# Variants of an antibody Fv against male specific serum polypeptide beta 2

Target, male specific serum polypeptide beta 2 from Tephritidae: MKYFIVILAAVVLAQAADDDYKLKTPEEFNAMARECHREFPFSKELQNQEDNLDFSDDETVRKYEVCFYRKLGILDADNNFNGDRLVKQFEAVLDVEGIEQKVNNCVDKNEQGRPVDEYVSRIQRCIDKTDIAPNLLKVIGKL

Starting Fv, numbered sequentially along each chain: VH: QVQLVQSGAEVKKPGASVKVSCKAFGYTFTSYAIHWVRQAPGQGLEWVGWIDPDSGDTNYAQKFQGRVTMTRDTSISTAYMELSRLRSDDTAVYYCARSHTRRPRLRIWGQGTMVTVSS VL: DIQMTQSPSSVSASVGDRVTIACRASESIGFLLNWYQQRPGKAPQLLIYAASILASGVPSRFSGSGSGTDFTLTINSLQPEDFATYYCQQDYSTRVTFGGGTKLEIK

Structure prediction before any mutation:
């Protein structure tokens, strides 16, 4: 479980009740993506990979993704990735069914202690296999 | 294919009760709340309440508190709304709708059930 | 509960016109506002969510804006299929409330 499932459900309910996470507006969401693209510019080849959701493993992409999730308040200063906040933020700005299940299937606690950019990239590549990714691109102005 | 299919039209006298059904197809019934929204002829949309099909928990609009009961039968993926002590101003089309996410964004709607209350 | 006020209650317009519909919340709802389109005899359909994001399949002539308490829906270059009733709805609270509706009629 059962205990892990109960803990996850309890954590979600407790964080929903006690978490002061401020949802980012569609405009803020888009602006944060642009700021991170400015800080970690994609070559034409990487832009094409982004448009097709077919990234090769690339350091600039990983740095962009870390930048983006920190600005959203999803990745904290201790490199913990907050799946519950991600669910709330995606549900507010995306028109996608089953966001909670899709996100929860992709988020882990980095128990093997991988570098933060590899950790975040693993989560994002998992999300890319769902219909969250193309809808995310629409919100950030890439589609 | 995700859809909600409602029971047929009802004609009732004042003081009676009506029970409208909403059968869910194409998804896991217990995963999303079912909302009930009504619309009197020529009028706007009015939220009646929601039911969480998993827990059976409900939340009703203040106007309907004490007159509405929402239930479900998970074995047949069906939600119900019962409205008691009917008045003529309860004449309306009653819709069931499913929220898209945990937010009450109503993307999937039933076809509506006309309830006519007349003496 | 959060009250939603729409204006105008009806608009008469021609194909090709630009129409703007207003919605006001009784308290701040951030950006958590949805718009629905309802054609005669049909159930409502989601049109816009999060104040400004078009639902899947909605044409680009529709746009939404606003935050806090004041929101607008704009339809550029009206088409015959756009003659319908439009409702705003806050999803800030799990207790749903709708605006009174705006009926868009052909002139």
């Amino acid at each position: 479980m059962k205990y892990f499932i109960v803990i996850l459900a309890a954590v979600v309910l407790a964080q929903a009740a006690d978490d002061d996470y401020k949802l980012k507006t569609p405009e803020e969401f888009n602006a944060m993506a642009r700021e991170c693209h400015r800080e970690f510019p994609f070559s034409k080849e990487l832009q094409n990979q982004e448009d097709n959701l077919d990234f090769s493993d690339d350091e600039t992409v990983r740095k962009y993704e870390v930048c983006f999730y920190r600005k959203l308040g999803i990745l904290d200063a201790d490199n913990n990735f907050n799946g519950d906040r991600l669910v709330k933020q995606f549900e507010a700005v995306l028109d996608v069914e089953g966001i909670e299940q899709k996100v929860n299937n992709c988020v882990d606690k980095n128990e093997q202690g991988r570098p933060v950019d590899e950790y975040v990239s693993r989560i994002q590549r998992c999300i890319d296999k769902t219909d969250i990714a193309p809808n995310l691109l629409k919100v950030i102005g890439k589609l | 294919q995700v859809q909600l299919v409602q029971s047929g039209a009802e004609v009732k006298k004042p003081g009676a009760s009506v029970k409208v059904s909403c059968k869910a197809f194409g998804y896991t019934f217990t995963s999303y709340a079912i909302h009930w929204v009504r619309q009197a002829p020529g009028q706007g949309l009015e939220w009646v309440g929601w039911i969480d099909p998993d827990s059976g928990d409900t939340n009703y609009a203040q106007k309907f508190q004490g007159r509405v009961t929402m239930t479900r039968d998970t074995s047949i993926s069906t939600a119900y709304m019962e409205l008691s002590r009917l008045r003529s101003d309860d004449t309306a089309v009653y819709y069931c709708a499913r929220s898209h996410t945990r937010r009450p964004r109503l993307r999937i709607w039933g076809q509506g059930t006309m309830v006519t209350v007349s003496s | 509960d959060i009250q939603m006020t729409q204006s105008p209650s009806s608009v008469s317009a021609s194909v090709g016109d630009r129409v703007t519909i207003a919605c006001r919340a009784s308290e701040s709802i951030g950006f958590l506002l949805n718009w629905y389109q309802q054609r005669p005899g049909k159930a409502p359909q989601l049109l816009i969510y999060a104040a400004s994001i078009l639902a899947s399949g909605v044409p680009s002539r529709f746009s939404g804006s606003g935050s806090g308490t004041d929101f607008t829906l704009t339809i550029n270059s009206l088409q015959p299929e756009d003659f319908a009733t439009y409702y705003c709805q806050q999803d800030y609270s799990t207790r749903v409330t709708f605006g009174g509706g705006t009926k868009l009629e052909i002139k």

All structures and binding outcomes here are predictions drawn from modeled interfaces, not measurements.

## 1. VL F31W

VL F31, in CDR-L1, lay against target L23, K24, T25, P26, A92 and V93. With tryptophan in its place, predicted binding was greatly reduced, and the starting design remained the parent. The variant could not be placed reliably on the target; the larger ring may not have fitted this patch.

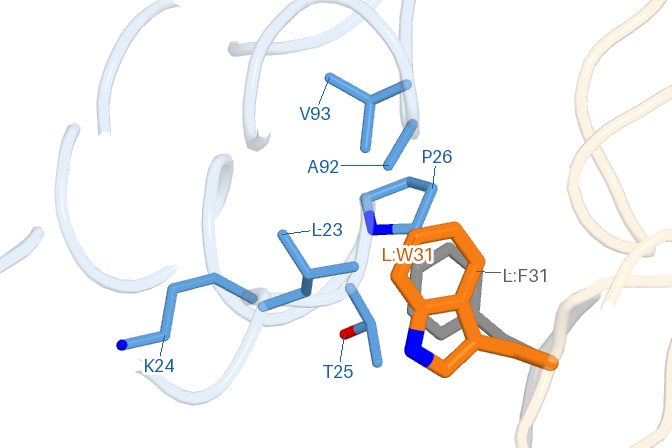
VL F31W, with the old side chain in gray, the new one in orange, and target L23 to P26, A92 and V93 in blue. Each close-up shows one of several predicted models, with close polar atoms joined by dashes; only those that persist from model to model count as bonds in the text.

## 2. VH T101N

VH T101, which touched target E91 from CDR-H3, was changed to asparagine. The variant ranked higher and became the parent. The asparagine kept that contact and added hydrogen bonds to the backbone of target V96, G98 and I99. VH Y32 gained a hydrogen bond to target E97, while VH R102 lost its salt bridge to target E100. The amide's reach to the loop backbone probably helped in this setting.

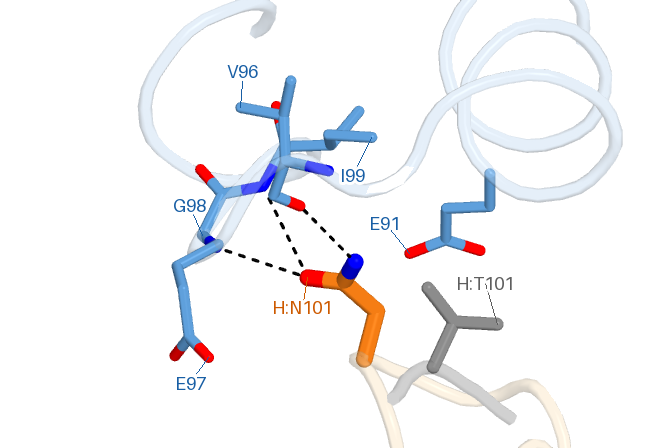
VH T101N beside target E91 and V96 to I99.

## 3. VH H100L

Leucine replaced VH H100, a CDR-H3 residue that both touched and hydrogen-bonded to target D95 and V96. The change was computed to be favorable and was carried forward alongside VH T101N.

The leucine rested on target D95 and E97, and its backbone hydrogen-bonded to that of target G98. VH R102 regained its salt bridge to target E100, although VH Y32 lost its bond to target E97 and VH N101 lost those to target V96 and G98. Leucine can lie along the carbon portions of acidic side chains, which may have seated the loop better.

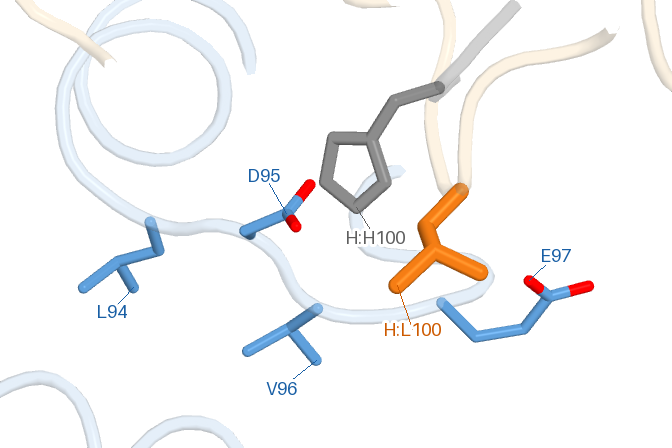
VH H100L beside target L94 to E97.

## 4. VH R98Y

At the base of CDR-H3, VH R98 formed a salt bridge with target E97. Changing it to tyrosine left predicted binding essentially unchanged, and the parent was kept. The tyrosine only grazed target E97, but VH Y32 came against target G98 and the VH R102 backbone hydrogen-bonded to target E91. Either the salt bridge contributed little or these gains offset its loss.

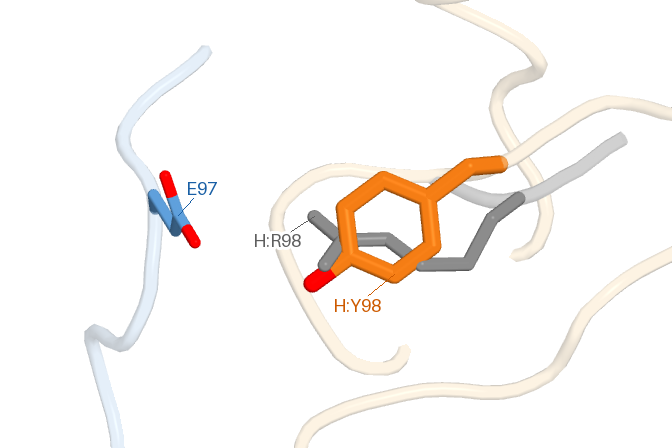
VH R98Y with target E97.

## 5. VH L100S

Serine was substituted for VH L100, which contacted target D95 and E97 and bonded to the G98 backbone. This variant ranked far lower than the parent. The serine held no lasting contact with the target, suggesting that a small polar group could not replace the leucine's packing.

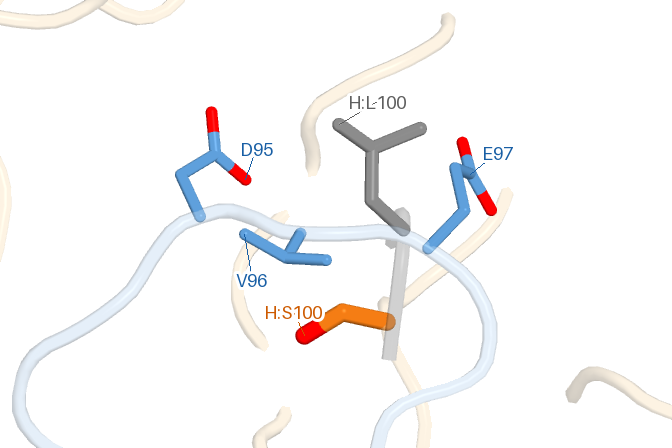
VH L100S near target D95, V96 and E97.

## 6. VH R102Y

VH R102, in CDR-H3, lay against target E91 and formed salt bridges with both E91 and E100. A tyrosine here was predicted to bind much worse and was not retained. The ring still touched target E91, but neither salt bridge survived. Loss of the positive charge facing these helical glutamates was the likely cause.

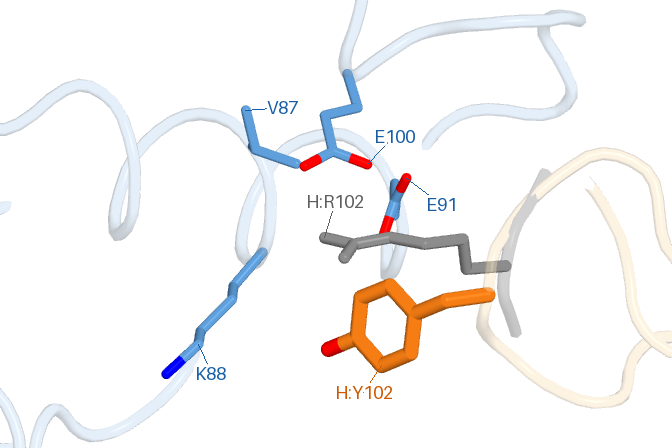
VH R102Y with target V87, K88, E91 and E100.

## 7. VH L100E

Glutamate took the place of VH L100 against target D95 and E97. The change was computed to be strongly unfavorable, so leucine stayed. No dependable bound arrangement emerged, but repulsion between the new carboxylate and the acidic target loop was a plausible explanation.

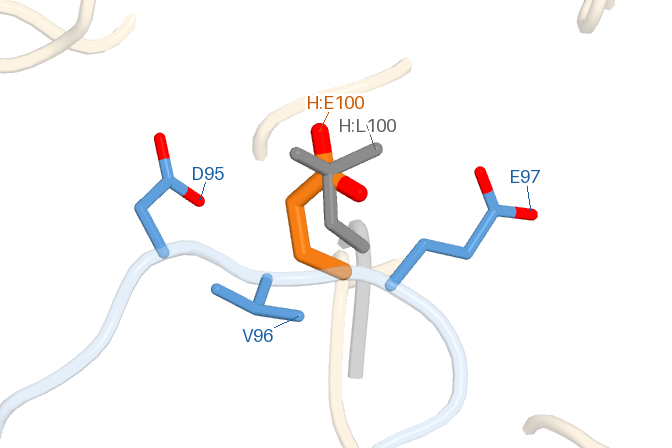
VH L100E near target D95, V96 and E97.

## 8. VH R107N and VL F31S

Asparagine replaced VH R107, a CDR-H3 salt-bridge partner of target D95, and serine replaced VL F31, which covered target L23 to P26, A92 and V93. Predicted binding was sharply reduced, and neither change was kept. The position of the Fv on the target became uncertain. Losing the charge and losing the aromatic ring could each have mattered, and this trial did not separate them.

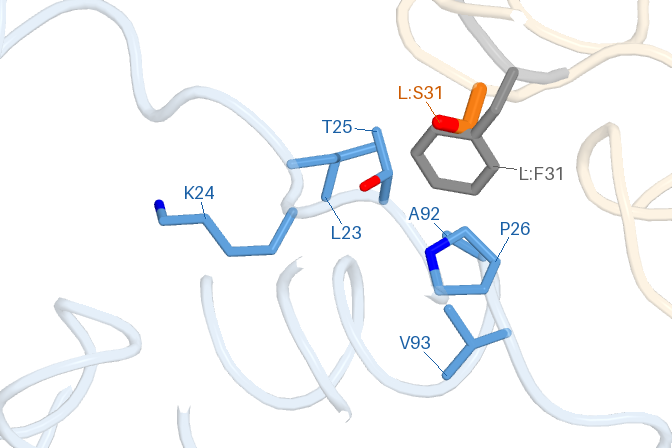
VL F31S with target L23 to P26, A92 and V93.

## 9. VH R102M

VH R102, paired with target E91 and E100, was changed to methionine. The variant ranked lower and was set aside. Methionine lay against target E91 and hydrogen-bonded to it through its own backbone, but made no salt bridges. As with tyrosine, the missing charge probably explained the decline, and the flexible chain may have been easier to accommodate than a ring.

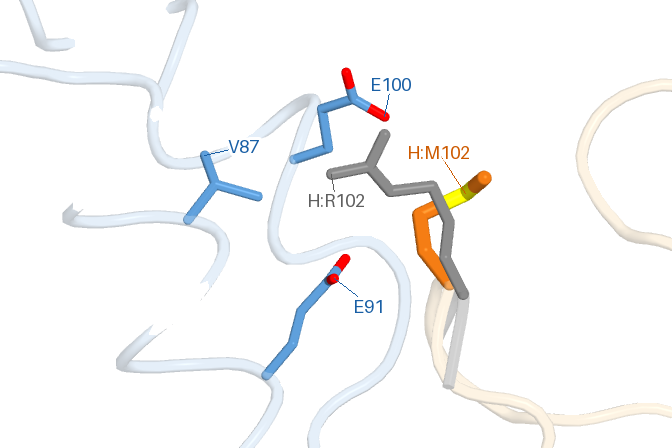
VH R102M beside target V87, E91 and E100.

## 10. VH N101H

In the parent, VH N101 touched target E91 and hydrogen-bonded to the backbone of target L94. With histidine there, the design was predicted to bind much worse, and the parent stood. The E91 contact persisted, but the L94 bond disappeared, as did the backbone bond between VH L100 and target G98. The bulkier ring may have displaced this stretch of CDR-H3.

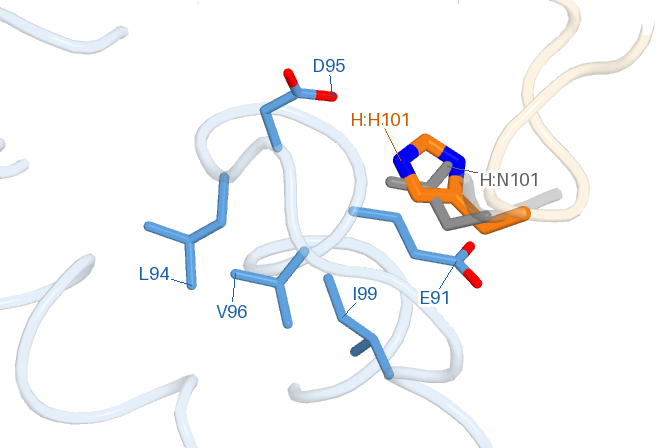
VH N101H with target E91, L94 to V96 and I99.

## 11. VH L100G

Changing VH L100 to glycine removed the side chain that rested on target D95 and E97. Predicted binding was reduced, and the change was dropped. Glycine made only faint contact with target D95 to E97, while VH R107 gained a salt bridge to target E97. Lost packing again seemed responsible. The new bridge may have softened the loss, though the contacts did not establish why glycine cost less than serine.

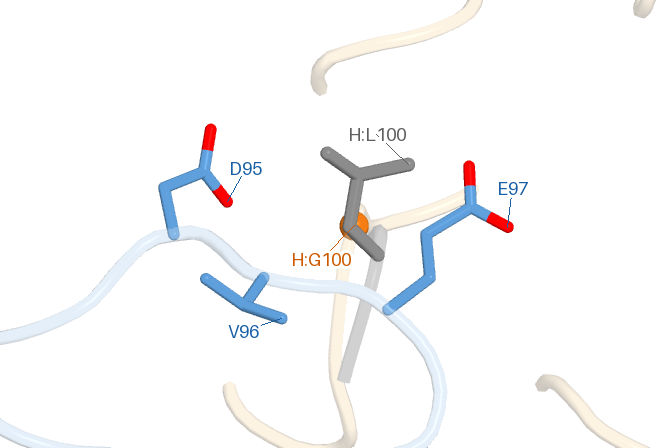
VH L100G near target D95, V96 and E97.

## 12. VL F31L

Leucine was tried in place of VL F31, whose ring spanned target L23 to P26, A92 and V93. The variant ranked far below the parent. Of those contacts, leucine retained only target T25. Taken with the tryptophan result, this suggested that the patch needed the size and flat shape of phenylalanine, and that hydrophobicity alone was insufficient.

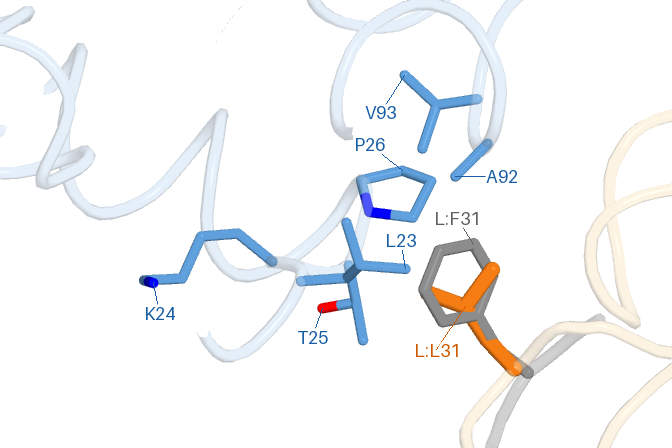
VL F31L with target L23 to P26, A92 and V93.

## 13. VH L100P and VL F31M

This trial put proline at VH L100, which contacted target D95, E97 and G98, and methionine at VL F31, which contacted target L23 to P26, A92 and V93. The pair was computed to be highly unfavorable and was discarded. The modeled complex was too uncertain to assign contacts. Proline may have distorted the backbone facing target G98, and methionine lacked a flat ring, but neither effect was isolated.

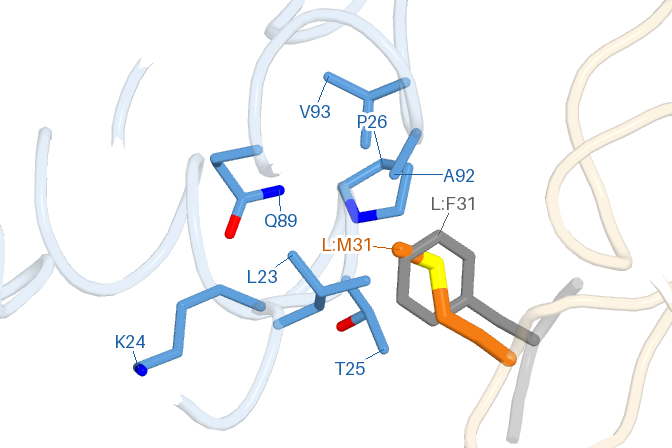
VL F31M with target L23 to P26, Q89, A92 and V93.

## 14. VH T30S and VH L100N

VH T30, a CDR-H1 residue without persistent target contacts, became serine, while VH L100, lying on target D95 and E97, became asparagine. The variant was predicted to bind worse and did not replace the parent. The serine likewise stayed unengaged. The asparagine preserved the leucine's contacts, including the backbone bond to target G98, and added a hydrogen bond to target D95. The contacts therefore did not explain the decline; the cost of burying a polar amide was one possibility.

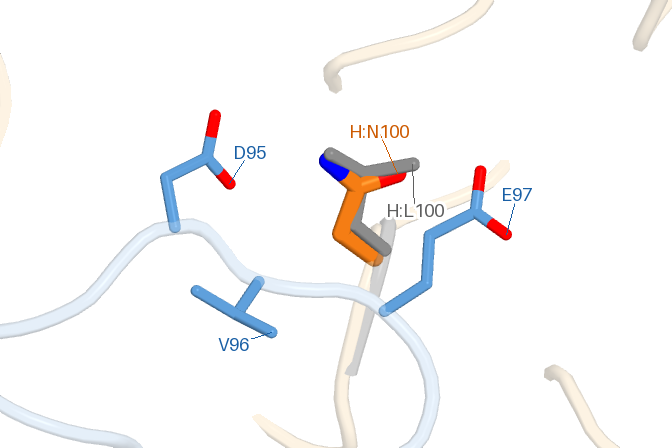
VH L100N beside target D95, V96 and E97.

## 15. VH S99P and VH N101T

In CDR-H3, proline replaced VH S99, which had no stable target contact. VH N101, which touched target E91 and bonded to the L94 backbone, reverted to threonine. Predicted binding was improved, and this variant became the parent.

The proline also made no stable contact, and the threonine kept only the one with target E91. The VH R102 backbone gained a hydrogen bond to target E91, while VL F31 lost touch with target V93. Proline may have stiffened the loop in a suitable shape, making the asparagine's bond dispensable, but neither change was tested alone on this parent.

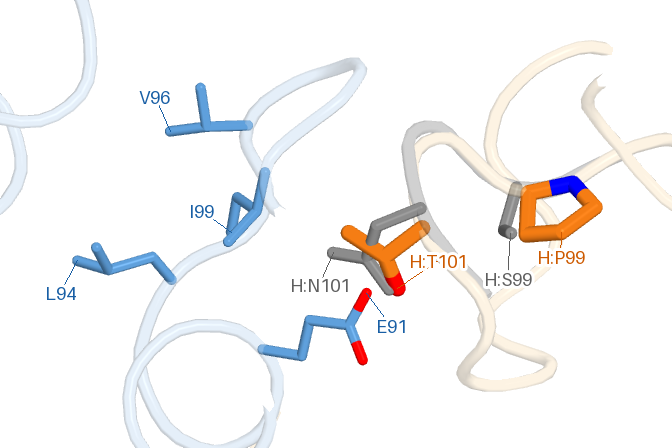
VH S99P and VH N101T near target E91, L94, V96 and I99, with the old binder laid onto the new pose.

## 16. VH R107I

VH R107, salt-bridged to target D95, was changed to isoleucine. The variant ranked lower, so arginine was retained. Isoleucine scarcely reached target D95, and the backbone bond from VH R102 to target E91 was also lost. A shorter, uncharged side chain probably could not make up for the ion pair.

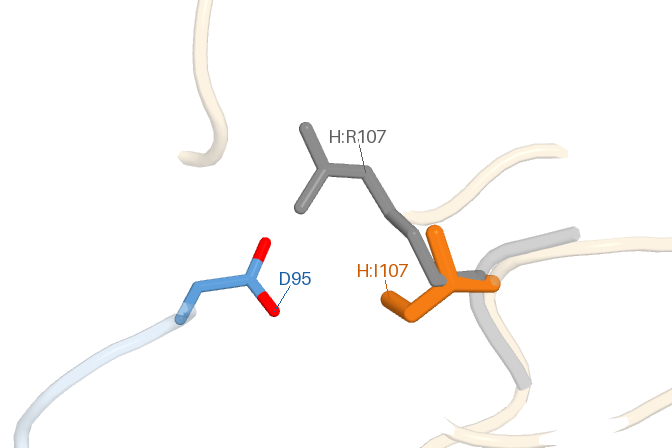
VH R107I with target D95.

## Final design and target preferences

The highest-ranked design came from trial 15 and was predicted to bind far better than the start, with a confidently modeled interface. It differed from the start only by VH S99P and VH H100L, since VH T101N had been reversed.

Final Fv: VH: QVQLVQSGAEVKKPGASVKVSCKAFGYTFTSYAIHWVRQAPGQGLEWVGWIDPDSGDTNYAQKFQGRVTMTRDTSISTAYMELSRLRSDDTAVYYCARPLTRRPRLRIWGQGTMVTVSS VL: DIQMTQSPSSVSASVGDRVTIACRASESIGFLLNWYQQRPGKAPQLLIYAASILASGVPSRFSGSGSGTDFTLTINSLQPEDFATYYCQQDYSTRVTFGGGTKLEIK

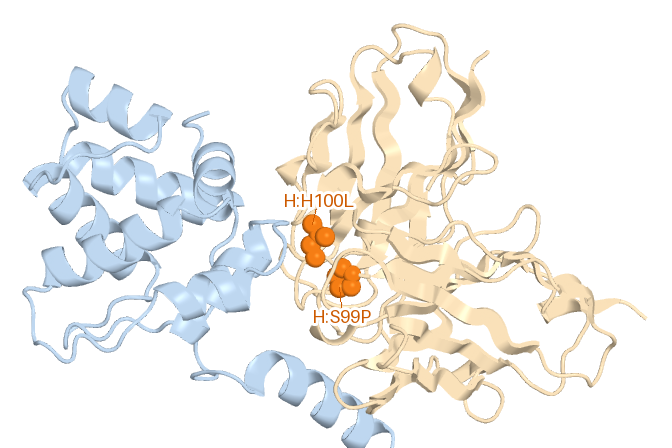
The final complex, with the target in pale blue, the Fv in pale orange, and VH P99 and VH L100 as orange spheres.

The predictions favored a positively charged CDR-H3 facing the acidic target stretch from E91 to E100. Arginine was preferred at VH 102, opposite target E91 and E100, and at VH 107, opposite target D95, whereas VH 98 tolerated tyrosine. Within that loop, VH 100 did best with the nonpolar bulk of leucine. VH 101 suited a compact residue: asparagine beside the original VH S99, or threonine together with VH P99.

On the light chain, phenylalanine at VL 31 was favored against target L23 to P26 and A92. Other contacts came from residues that were never varied, including VH Y32 at target E97 and G98, VH R105 at target E91, A92, L94 and D95, VL Y49 at target V93 to D95, and VL I53 at target P26 and V93.

The predictions argued against neutral replacements at VH 102 or VH 107, small, polar or acidic residues at VH 100, histidine at VH 101, and either a larger ring or an aliphatic side chain at VL 31.